# Mutations in a minibinder against an archaeal NYN domain protein

A methionine on a target helix, immediately after an aspartate in the chain, marked the middle of the binding site. The target was an NYN domain-containing protein from unclassified Theionarchaea, possibly represented here by a single domain, and the binder was a helical miniprotein of 71 residues.

Target sequence: MIQIYRWQRVGIFVDTQNLYYSAKNLYGAKVDFRKVLEVGLNQRQLIRAIIYVIRADIPEEESFFEALRNIGYEVKIKELRTYYDGTKRGDWDMGIAIDTIKLAEKLDTVILVSGDGDFVALVEHLKARGTRVEVMAFGKSTSSDLRRVANAFVDMDLNYENYLIR

Starting binder sequence: MEDEYQEILNDLEVIREIKERRKRKGRPLTDDEREEIEDLLDDIEDKFSVIGDREERKRLMFMLLDILLDV

This is the structural model for those sequences.
């Protein structure tokens, strides 16, 4: 087991869409992003906490973004894009990868808050450059490959009620 | 769909060329070069959002990671 030291410089990068759908599908509930930040940080030195959201132009969305800022997150917002077939999609996978690579040399630990297997290559590349990578997500909806390549996995299914808004 | 994939490949190639050029000259990136790379990364990120094919997404991610981690 790799020790956690309070002096570790930590960057936390939250894939909101992944967590939102995981919590909705598994528990029919919304995620408590304050608890995510608290547990992920684990009393270390917070350098950056960035949460990546997709704007859907729904009621109370701006209040939600402001609440995230009040918790201490930098909120990055992306608009939905219309595809050639008329569907609307948005994702932050590439943006998260770019941010983590740019910031990694200033960090002792990257905490990737997502279960998405598309991040396996990112985790492998960060580790190859000497960065410790922790993955935090609901284990039941997390890619097995992602869990395997992470230096540590924080399973939000354990005591899942603590991560949900009642 | 395939047009965005090719556009991302073109952007990645431009970034690669900028980094190779400064290596051949043995100097750090200029301010203009850094700005150009940032603009290209923004463009790549935006276009990546519409790539739906899983294999294409994996390939583009690997290419990006290789280019960005190359000193």
């Amino acid at each position: 087991m790799i020790q956690i030291y309070r002096w570790q410089r930590v960057g936390i990068f939250v894939d909101t869409q992944n967590l939102y759908y995981s919590a909705k599908n598994l528990y029919g509930a919304k995620v408590d992003f304050r608890k995510v930040l608290e547990v992920g940080l684990n009393q270390r030195q917070l350098i950056r906490a960035i949460i990546y959201v997709i704007r859907a132009d729904i009621p109370e969305e701006e209040s939600f973004f402001e609440a995230l800022r009040n918790i201490g997150y930098e909120v990055k917002i992306k608009e939905l894009r219309t595809y050639y077939d008329g569907t609307k999609r948005g994702d932050w996978d590439m943006g998260i990868a770019i941010d983590t690579i740019k910031l990694a040399e200033k960090l002792d630990t990257v905490i990737l808050v997502s279960g998405d297997g598309d991040f396996v290559a990112l985790v492998e590349h960060l580790k190859a450059r000497g960065t410790r990578v922790e993955v935090m997500a609901f284990g039941k909806s997390t890619s097995s490959d992602l869990r395997r390549v992470a230096n540590a996995f924080v399973d939000m299914d354990l005591n899942y009620e603590n991560y949900l808004i009642r | 769909m395939e047009d965005e994939y090719q556009e991302i490949l073109n952007d990645l190639e431009v970034i690669r060329e900028i980094k190779e050029r400064r290596k051949r000259k043995g100097r750090p990136l200029t301010d203009d070069e850094r700005e150009e790379i940032e603009d290209l990364l923004d463009d790549i990120e935006d276009k990546f959002s519409v790539i739906g094919d899983r294999e294409e997404r994996k390939r583009l991610m690997f290419m990006l990671l290789d280019i960005l981690l190359d000193v």

That methionine, Met94, formed a nonpolar stretch with Ile98 and Ile101. Around it the target presented acidic Asp91, Asp93 and Asp118, basic Lys78 and Arg81 on strands, and a helical surface bearing Ala121, His125 and Arg129. The binder met the site with its second and third helices.

All structures were computed, and binding changes came from a model's rating of each predicted interface, not from measurement. Each mutant was built on and compared with the baseline, the best design up to that point.

## L64M

Leu64, on the binder's third helix, lay against the target's Met94 and Ile98. With methionine in its place, predicted binding was essentially unchanged, and the baseline stood. Met64 kept those contacts and also reached Ile101. A flexible nonpolar chain apparently served about as well as leucine.

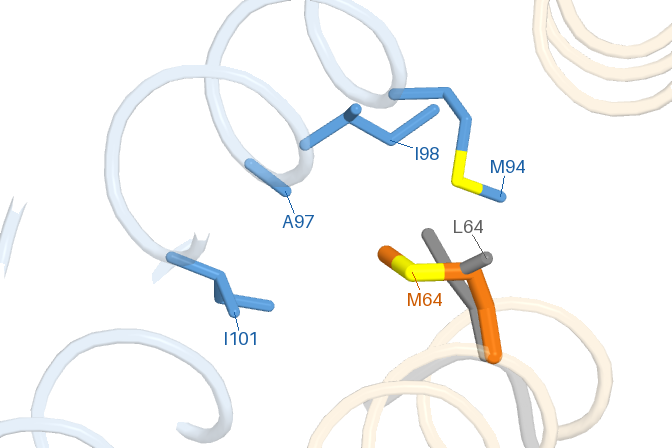
L64M, with the old side chain in gray, the new one in orange, and target residues Met94, Ala97, Ile98 and Ile101 in blue. Dashes in these pictures mark polar contacts in a single prediction; a bond that most other predictions lack is treated as absent in the text.

## L64Q

The same leucine, resting on the target's Met94 and Ile98, was next changed to glutamine. Computed binding fell sharply, and the mutation was dropped. The model could not place this binder reliably. Glutamine resembles methionine in size, so the likely problem was burying a polar amide against nonpolar side chains.

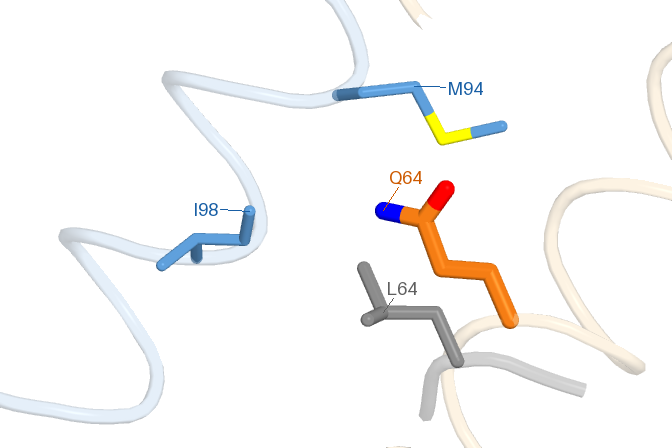
L64Q beside the target's Met94 and Ile98.

## F62E

Phe62, on the binder's third helix, touched the target's Ala121 and His125. Replacing it with glutamate made predicted binding stronger, and this mutant became the baseline. Glu62 only grazed Ala121, so its contacts did not explain the gain. A polar side chain may have suited this edge of the site better than a bulky ring.

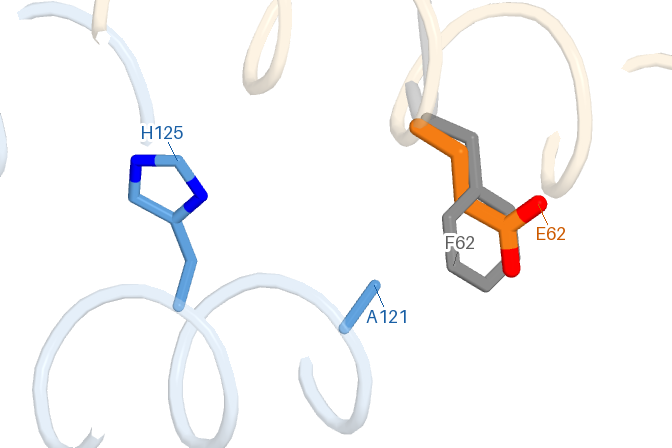
F62E with the target's Ala121 and His125.

## L41Y

Tyrosine replaced Leu41, which met the target's Ile98 from the binder's second helix. Computed binding stayed about level, and leucine was retained. Tyr41 still touched Ile98 and extended to Lys102, suggesting that there was room for a ring but little to gain from it.

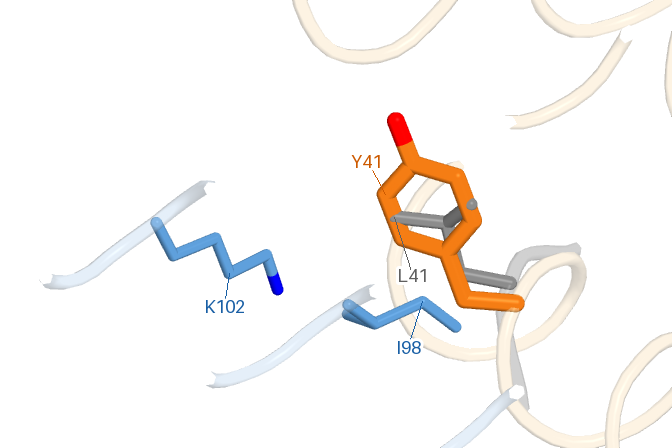
L41Y near the target's Ile98 and Lys102.

## F48I

Phe48, on the binder's second helix, rested against the target's Met94. The isoleucine mutant had far weaker predicted binding and was discarded. No dependable arrangement of the complex emerged. Aromatic rings pair well with methionine sulfur, and a shorter, branched side chain probably could not reproduce that fit.

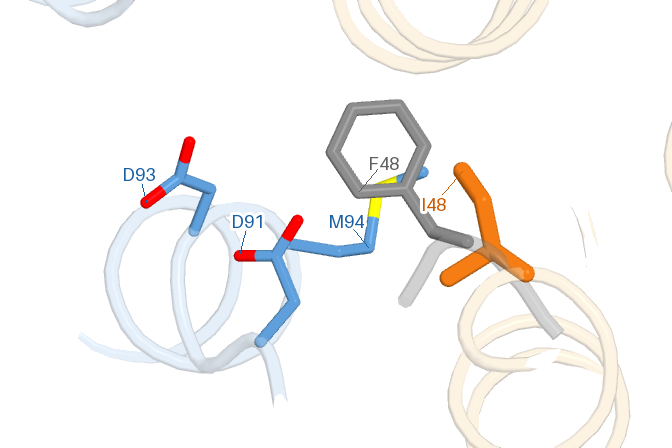
F48I with the target's Asp91, Asp93 and Met94.

## L41Y + L65F

This mutant combined tyrosine at binder position 41, where leucine touched the target's Ile98, with phenylalanine at position 65. Leu65, on the third helix, sat among the target's Ile101, Ala121, Leu122 and His125. Computed binding went down, and neither mutation was kept.

Both rings retained the partners of the leucines they replaced, and the binder's Leu68 gained contact with the target's Lys102. Because L41Y alone had been neutral on this baseline, suspicion fell on L65F or on the combination. The larger ring at 65 may have crowded the interface.

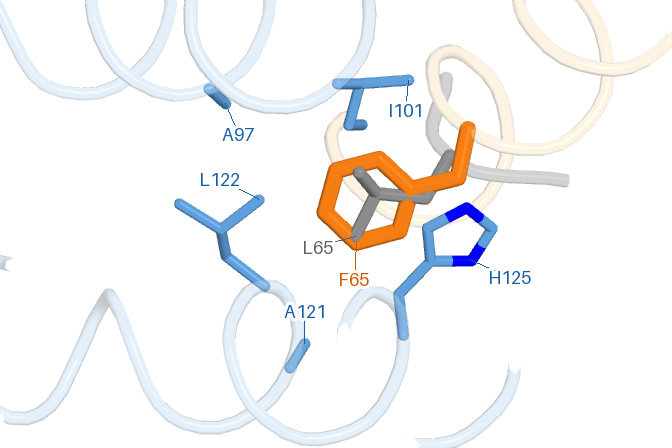
L65F among the target's Ala97, Ile101, Ala121, Leu122 and His125.

## I44D

Ile44, another second-helix residue in contact with the target's Met94, was changed to aspartate. Predicted binding was much weaker, so the baseline remained. The binder's placement became uncertain. A carboxylate is costly to strip of water, and methionine presumably offered it nothing in return.

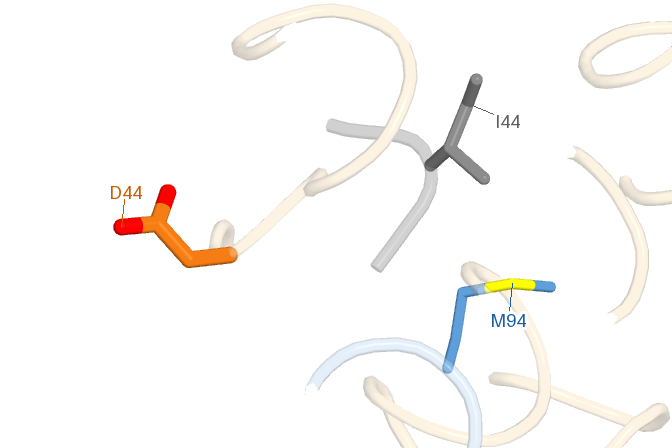
I44D beside the target's Met94, with the mutant superimposed on the earlier design's pose.

## R57G

From the binder's third helix, Arg57 formed salt bridges with the target's Asp91, Asp93 and Asp118. Glycine here caused a large drop in computed binding and was not adopted. The model no longer settled on a trustworthy complex. The mutation removed the positive charge facing the acidic cluster, and glycine may also have loosened the helix.

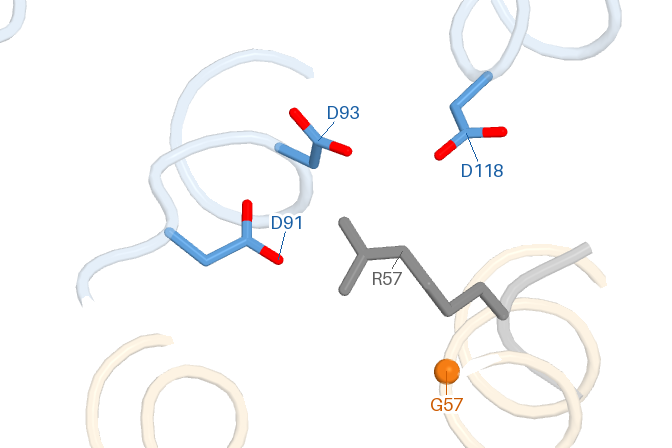
R57G with the target's Asp91, Asp93 and Asp118.

## F48Y

The binder's Phe48, lying against the target's Met94, received a hydroxyl group by mutation to tyrosine. Computed binding went up, and the mutant was carried forward as the baseline. Tyr48 kept the Met94 contact, while the binder's Val50 gained contact with the target's Arg81. The hydroxyl may have suited the polar surroundings near Asp91 and Asp93, although no hydrogen bond was identified.

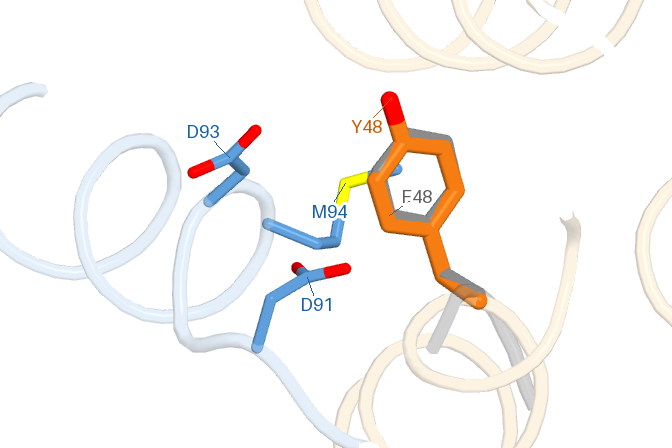
F48Y next to the target's Asp91, Asp93 and Met94.

## R57Y

Tyrosine was substituted for the binder's Arg57, the partner of the target's Asp91, Asp93 and Asp118. Predicted binding weakened greatly, and arginine stayed. Tyr57 hydrogen-bonded to Asp91 and Asp93 but could form no salt bridges, and the binder's Glu45 lost its packing against the target's Lys78 and Trp92. Together with R57G, this suggested that the cluster needed a positive charge, which neutral hydrogen bonds could not replace.

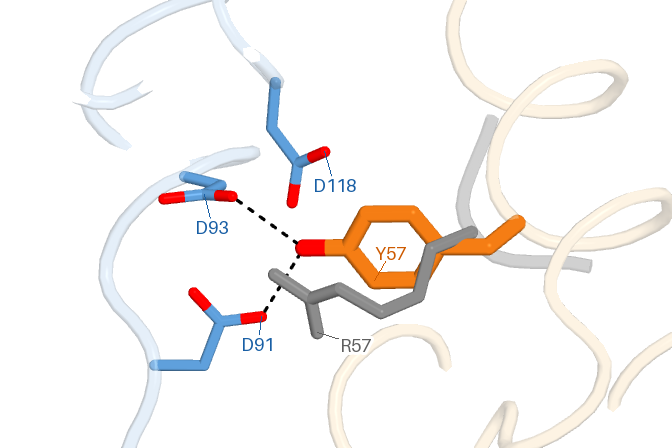
R57Y facing the target's Asp91, Asp93 and Asp118.

## E45A

Glu45, on the binder's second helix, formed a salt bridge with the target's Lys78 and also lay against Trp92 and Gly95. Shortening it to alanine made little difference to computed binding, and the baseline was left as it was. Ala45 touched Met94 instead, while the binder's Met61 lost contact with the target's Asp93. In this background, the new nonpolar contact may have offset the missing salt bridge.

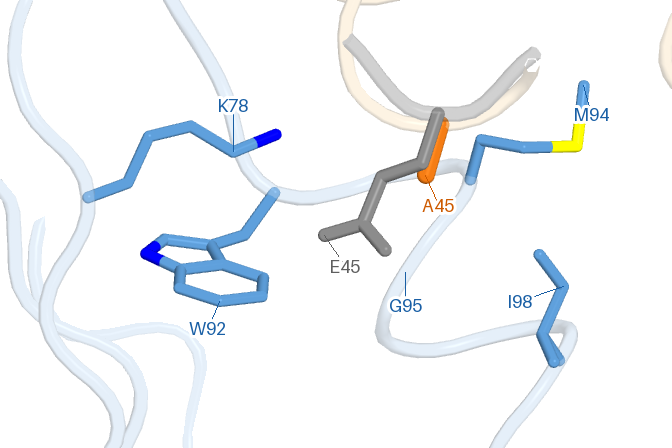
E45A with the target's Lys78, Trp92, Met94, Gly95 and Ile98.

## D46Y + D70N

Asp46, on the binder's second helix, made a salt bridge with the target's Arg81, whereas Asp70, near the end of the third helix, had no consistent partner on the target. They became tyrosine and asparagine, respectively. Predicted binding was stronger, and both mutations entered the baseline.

Tyr46 lay along Arg81 and hydrogen-bonded to it, including through the backbone, while Asn70 still lacked a regular partner. The binder's Glu45 lost its packing against the target's Lys78, and its Asp66 lost a hydrogen bond to His125. The closer fit to Arg81 and the removal of negative charge were both plausible causes, but neither mutation was tested alone.

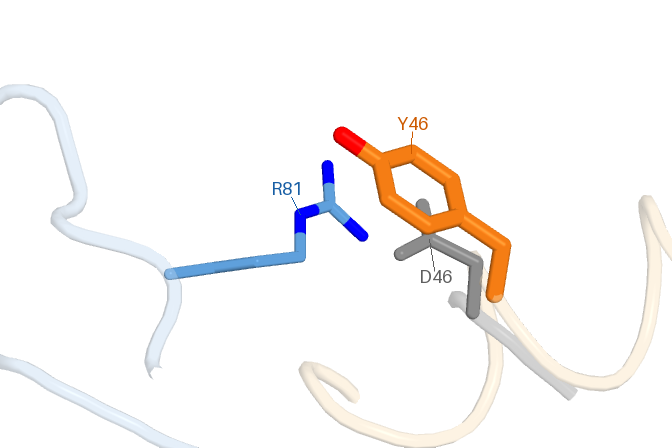
D46Y beside the target's Arg81.

## Y48F

The binder's Tyr48, in contact with the target's Met94, was returned to phenylalanine. Computed binding declined, so tyrosine was kept. Phe48 still touched Met94, and the binder's Arg57 even regained a salt bridge with the target's Asp118. The contacts did not account for the loss, but tyrosine had now been preferred in two backgrounds, pointing to a benefit from its hydroxyl.

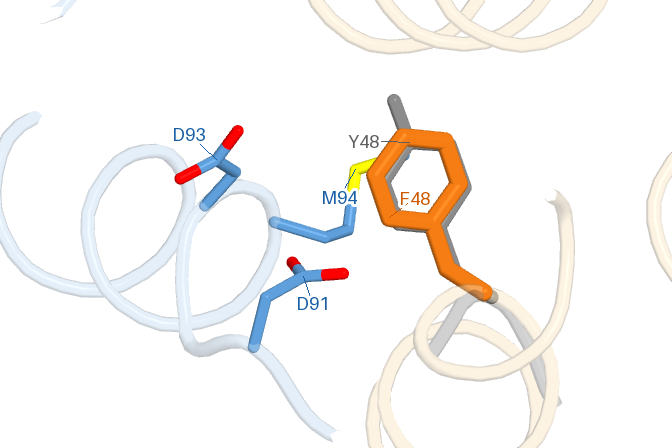
Y48F with the target's Asp91, Asp93 and Met94.

## M1F + L41A

Met1, in the binder's N-terminal loop, touched the target's Tyr84, and Leu41 touched Ile98. With phenylalanine and alanine in their respective places, predicted binding was far weaker, and the pair was rejected.

Phe1 found no lasting contact, and Ala41 scarcely reached Ile98. The binder's Glu4 and Val50 both lost their interactions with the target's Arg81, although Arg57 regained its bridge to Asp118. Poorer coverage of Ile98 or a disturbance around Arg81 could have been responsible, and the mutations' effects could not be separated.

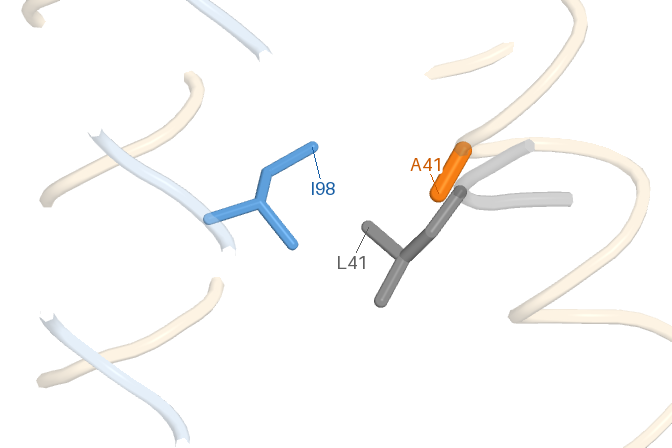
L41A near the target's Ile98.

## L69I

Leu69, near the end of the binder's third helix, lay against the target's Ile101, His125 and Arg129, with a backbone hydrogen bond to Arg129. Isoleucine gave comparable predicted binding, and the baseline did not change. All of these interactions persisted, suggesting that the position tolerated either aliphatic shape.

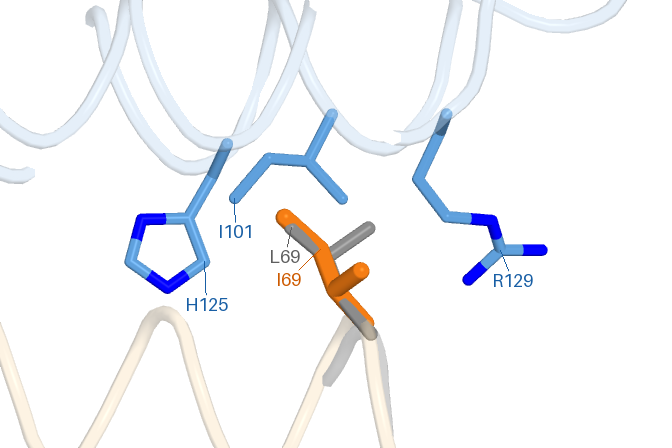
L69I with the target's Ile101, His125 and Arg129.

## E45A on the D46Y + D70N baseline

Alanine was again substituted for the binder's Glu45, which bridged to the target's Lys78 and touched Trp92 and Gly95. This time computed binding went down, and glutamate was retained.

Ala45 only brushed Lys78, Met94, Gly95 and Ile98. The binder's Ser49 gained contact with the target's Asp91 and Arg57 with Asp118, while Met61 again lost Asp93. Alanine no longer sat firmly against Met94, which may have left the lost salt bridge uncompensated. A mutation that was neutral in one background was thus not neutral in another.

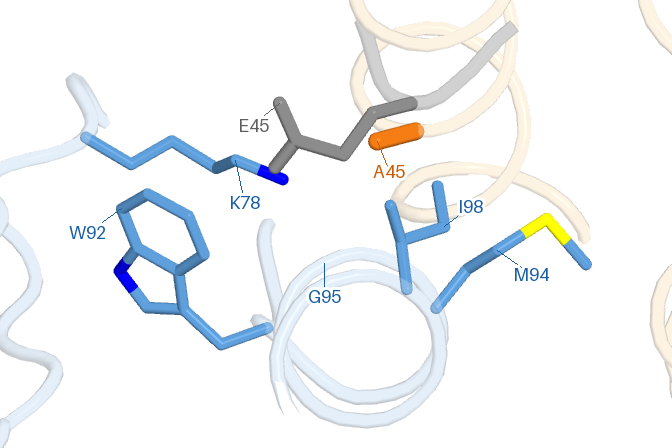
E45A among the target's Lys78, Trp92, Met94, Gly95 and Ile98.

## L65R + L69F

Arginine replaced the binder's Leu65, which touched the target's Ile101, Ala121, Leu122 and His125. Phenylalanine replaced Leu69, which touched Ile101, His125 and Arg129. Computed binding dropped steeply, and both mutations were set aside.

Arg65 hydrogen-bonded to His125 but lost Ile101, while Phe69 kept the leucine's interactions and added Leu126. A charge in largely nonpolar surroundings, or crowding by the larger side chains, could have explained the result. Neither mutation could be singled out.

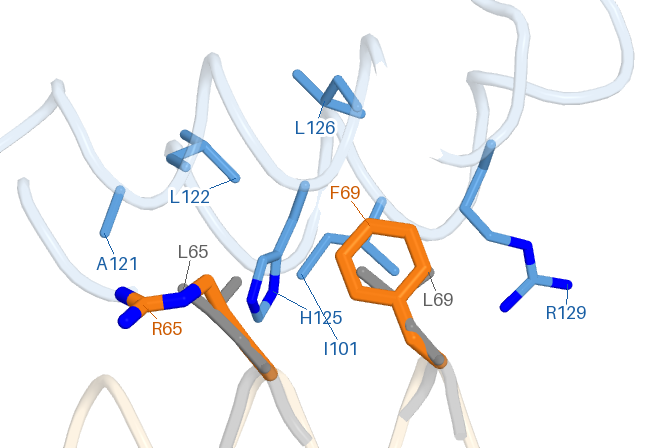
L65R + L69F with the target's Ile101, Ala121, Leu122, His125, Leu126 and Arg129.

## L65A

The binder's Leu65, set among the target's Ile101, Ala121, Leu122 and His125, was trimmed to alanine. Predicted binding became stronger, and the mutant took over as the baseline.

Ala65 touched only His125. However, the binder's Glu62 now rested against the target's Ala121, Asp66 met His125, and Arg57 bridged to Asp118, although Glu45 lost Trp92. A small side chain may have let the third helix settle more snugly, consistent with the weaker predicted binding of both mutants that enlarged this position.

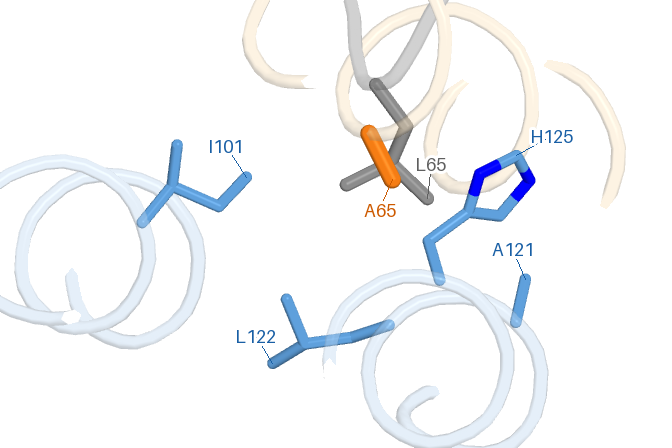
L65A with the target's Ile101, Ala121, Leu122 and His125.

## The resulting design

The best design overall carried D46Y + F48Y + F62E + L65A + D70N. Its predicted binding was far stronger than that of the starting design, and its interface was modelled with confidence. In this complex, the binder's Glu62 and Asn70 both hydrogen-bonded to the target's His125, although Glu62 also lay near the like-charged Glu124.

Final binder sequence: MEDEYQEILNDLEVIREIKERRKRKGRPLTDDEREEIEDLLDDIEYKYSVIGDREERKRLMEMLADILLNV

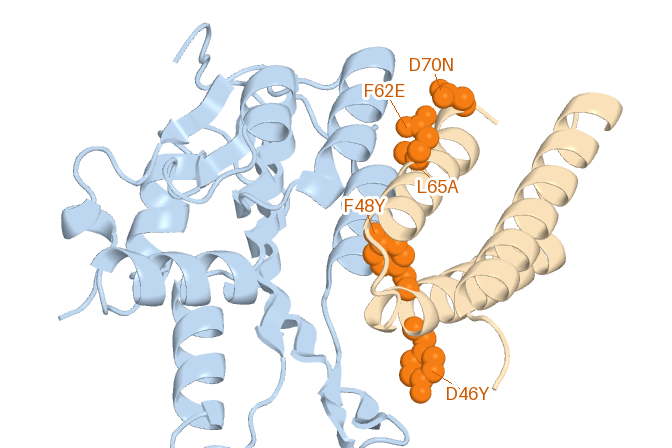
The whole final complex, with the target in pale blue, the binder in pale orange, and side chains that differ from the start as orange spheres.

## What the predictions favored at this site

The predictions favored nonpolar cover for the target's Met94 and Ile98, with isoleucine at binder position 44, leucine or methionine at 64, and leucine or tyrosine at 41. Position 48 called for an aromatic ring against Met94, preferably tyrosine. The target's Asp91, Asp93 and Asp118 were best met by arginine at 57.

Along the target's strands, the predictions supported keeping the binder's Glu45 opposite Lys78, though its value depended on the background. Tyr46 against Arg81 was favored in combination with Asn70. Near the target's Ala121 and His125, the preferred binder residues were glutamate at 62 and a small alanine at 65, with leucine or isoleucine at 69 covering Ile101.

The clearest changes to avoid were polar or charged side chains at 44 and 64, isoleucine in place of the ring at 48, and loss of the positive charge at 57. Extra bulk at 65 and alanine at 41 also appeared unfavorable, although that evidence came from double mutants.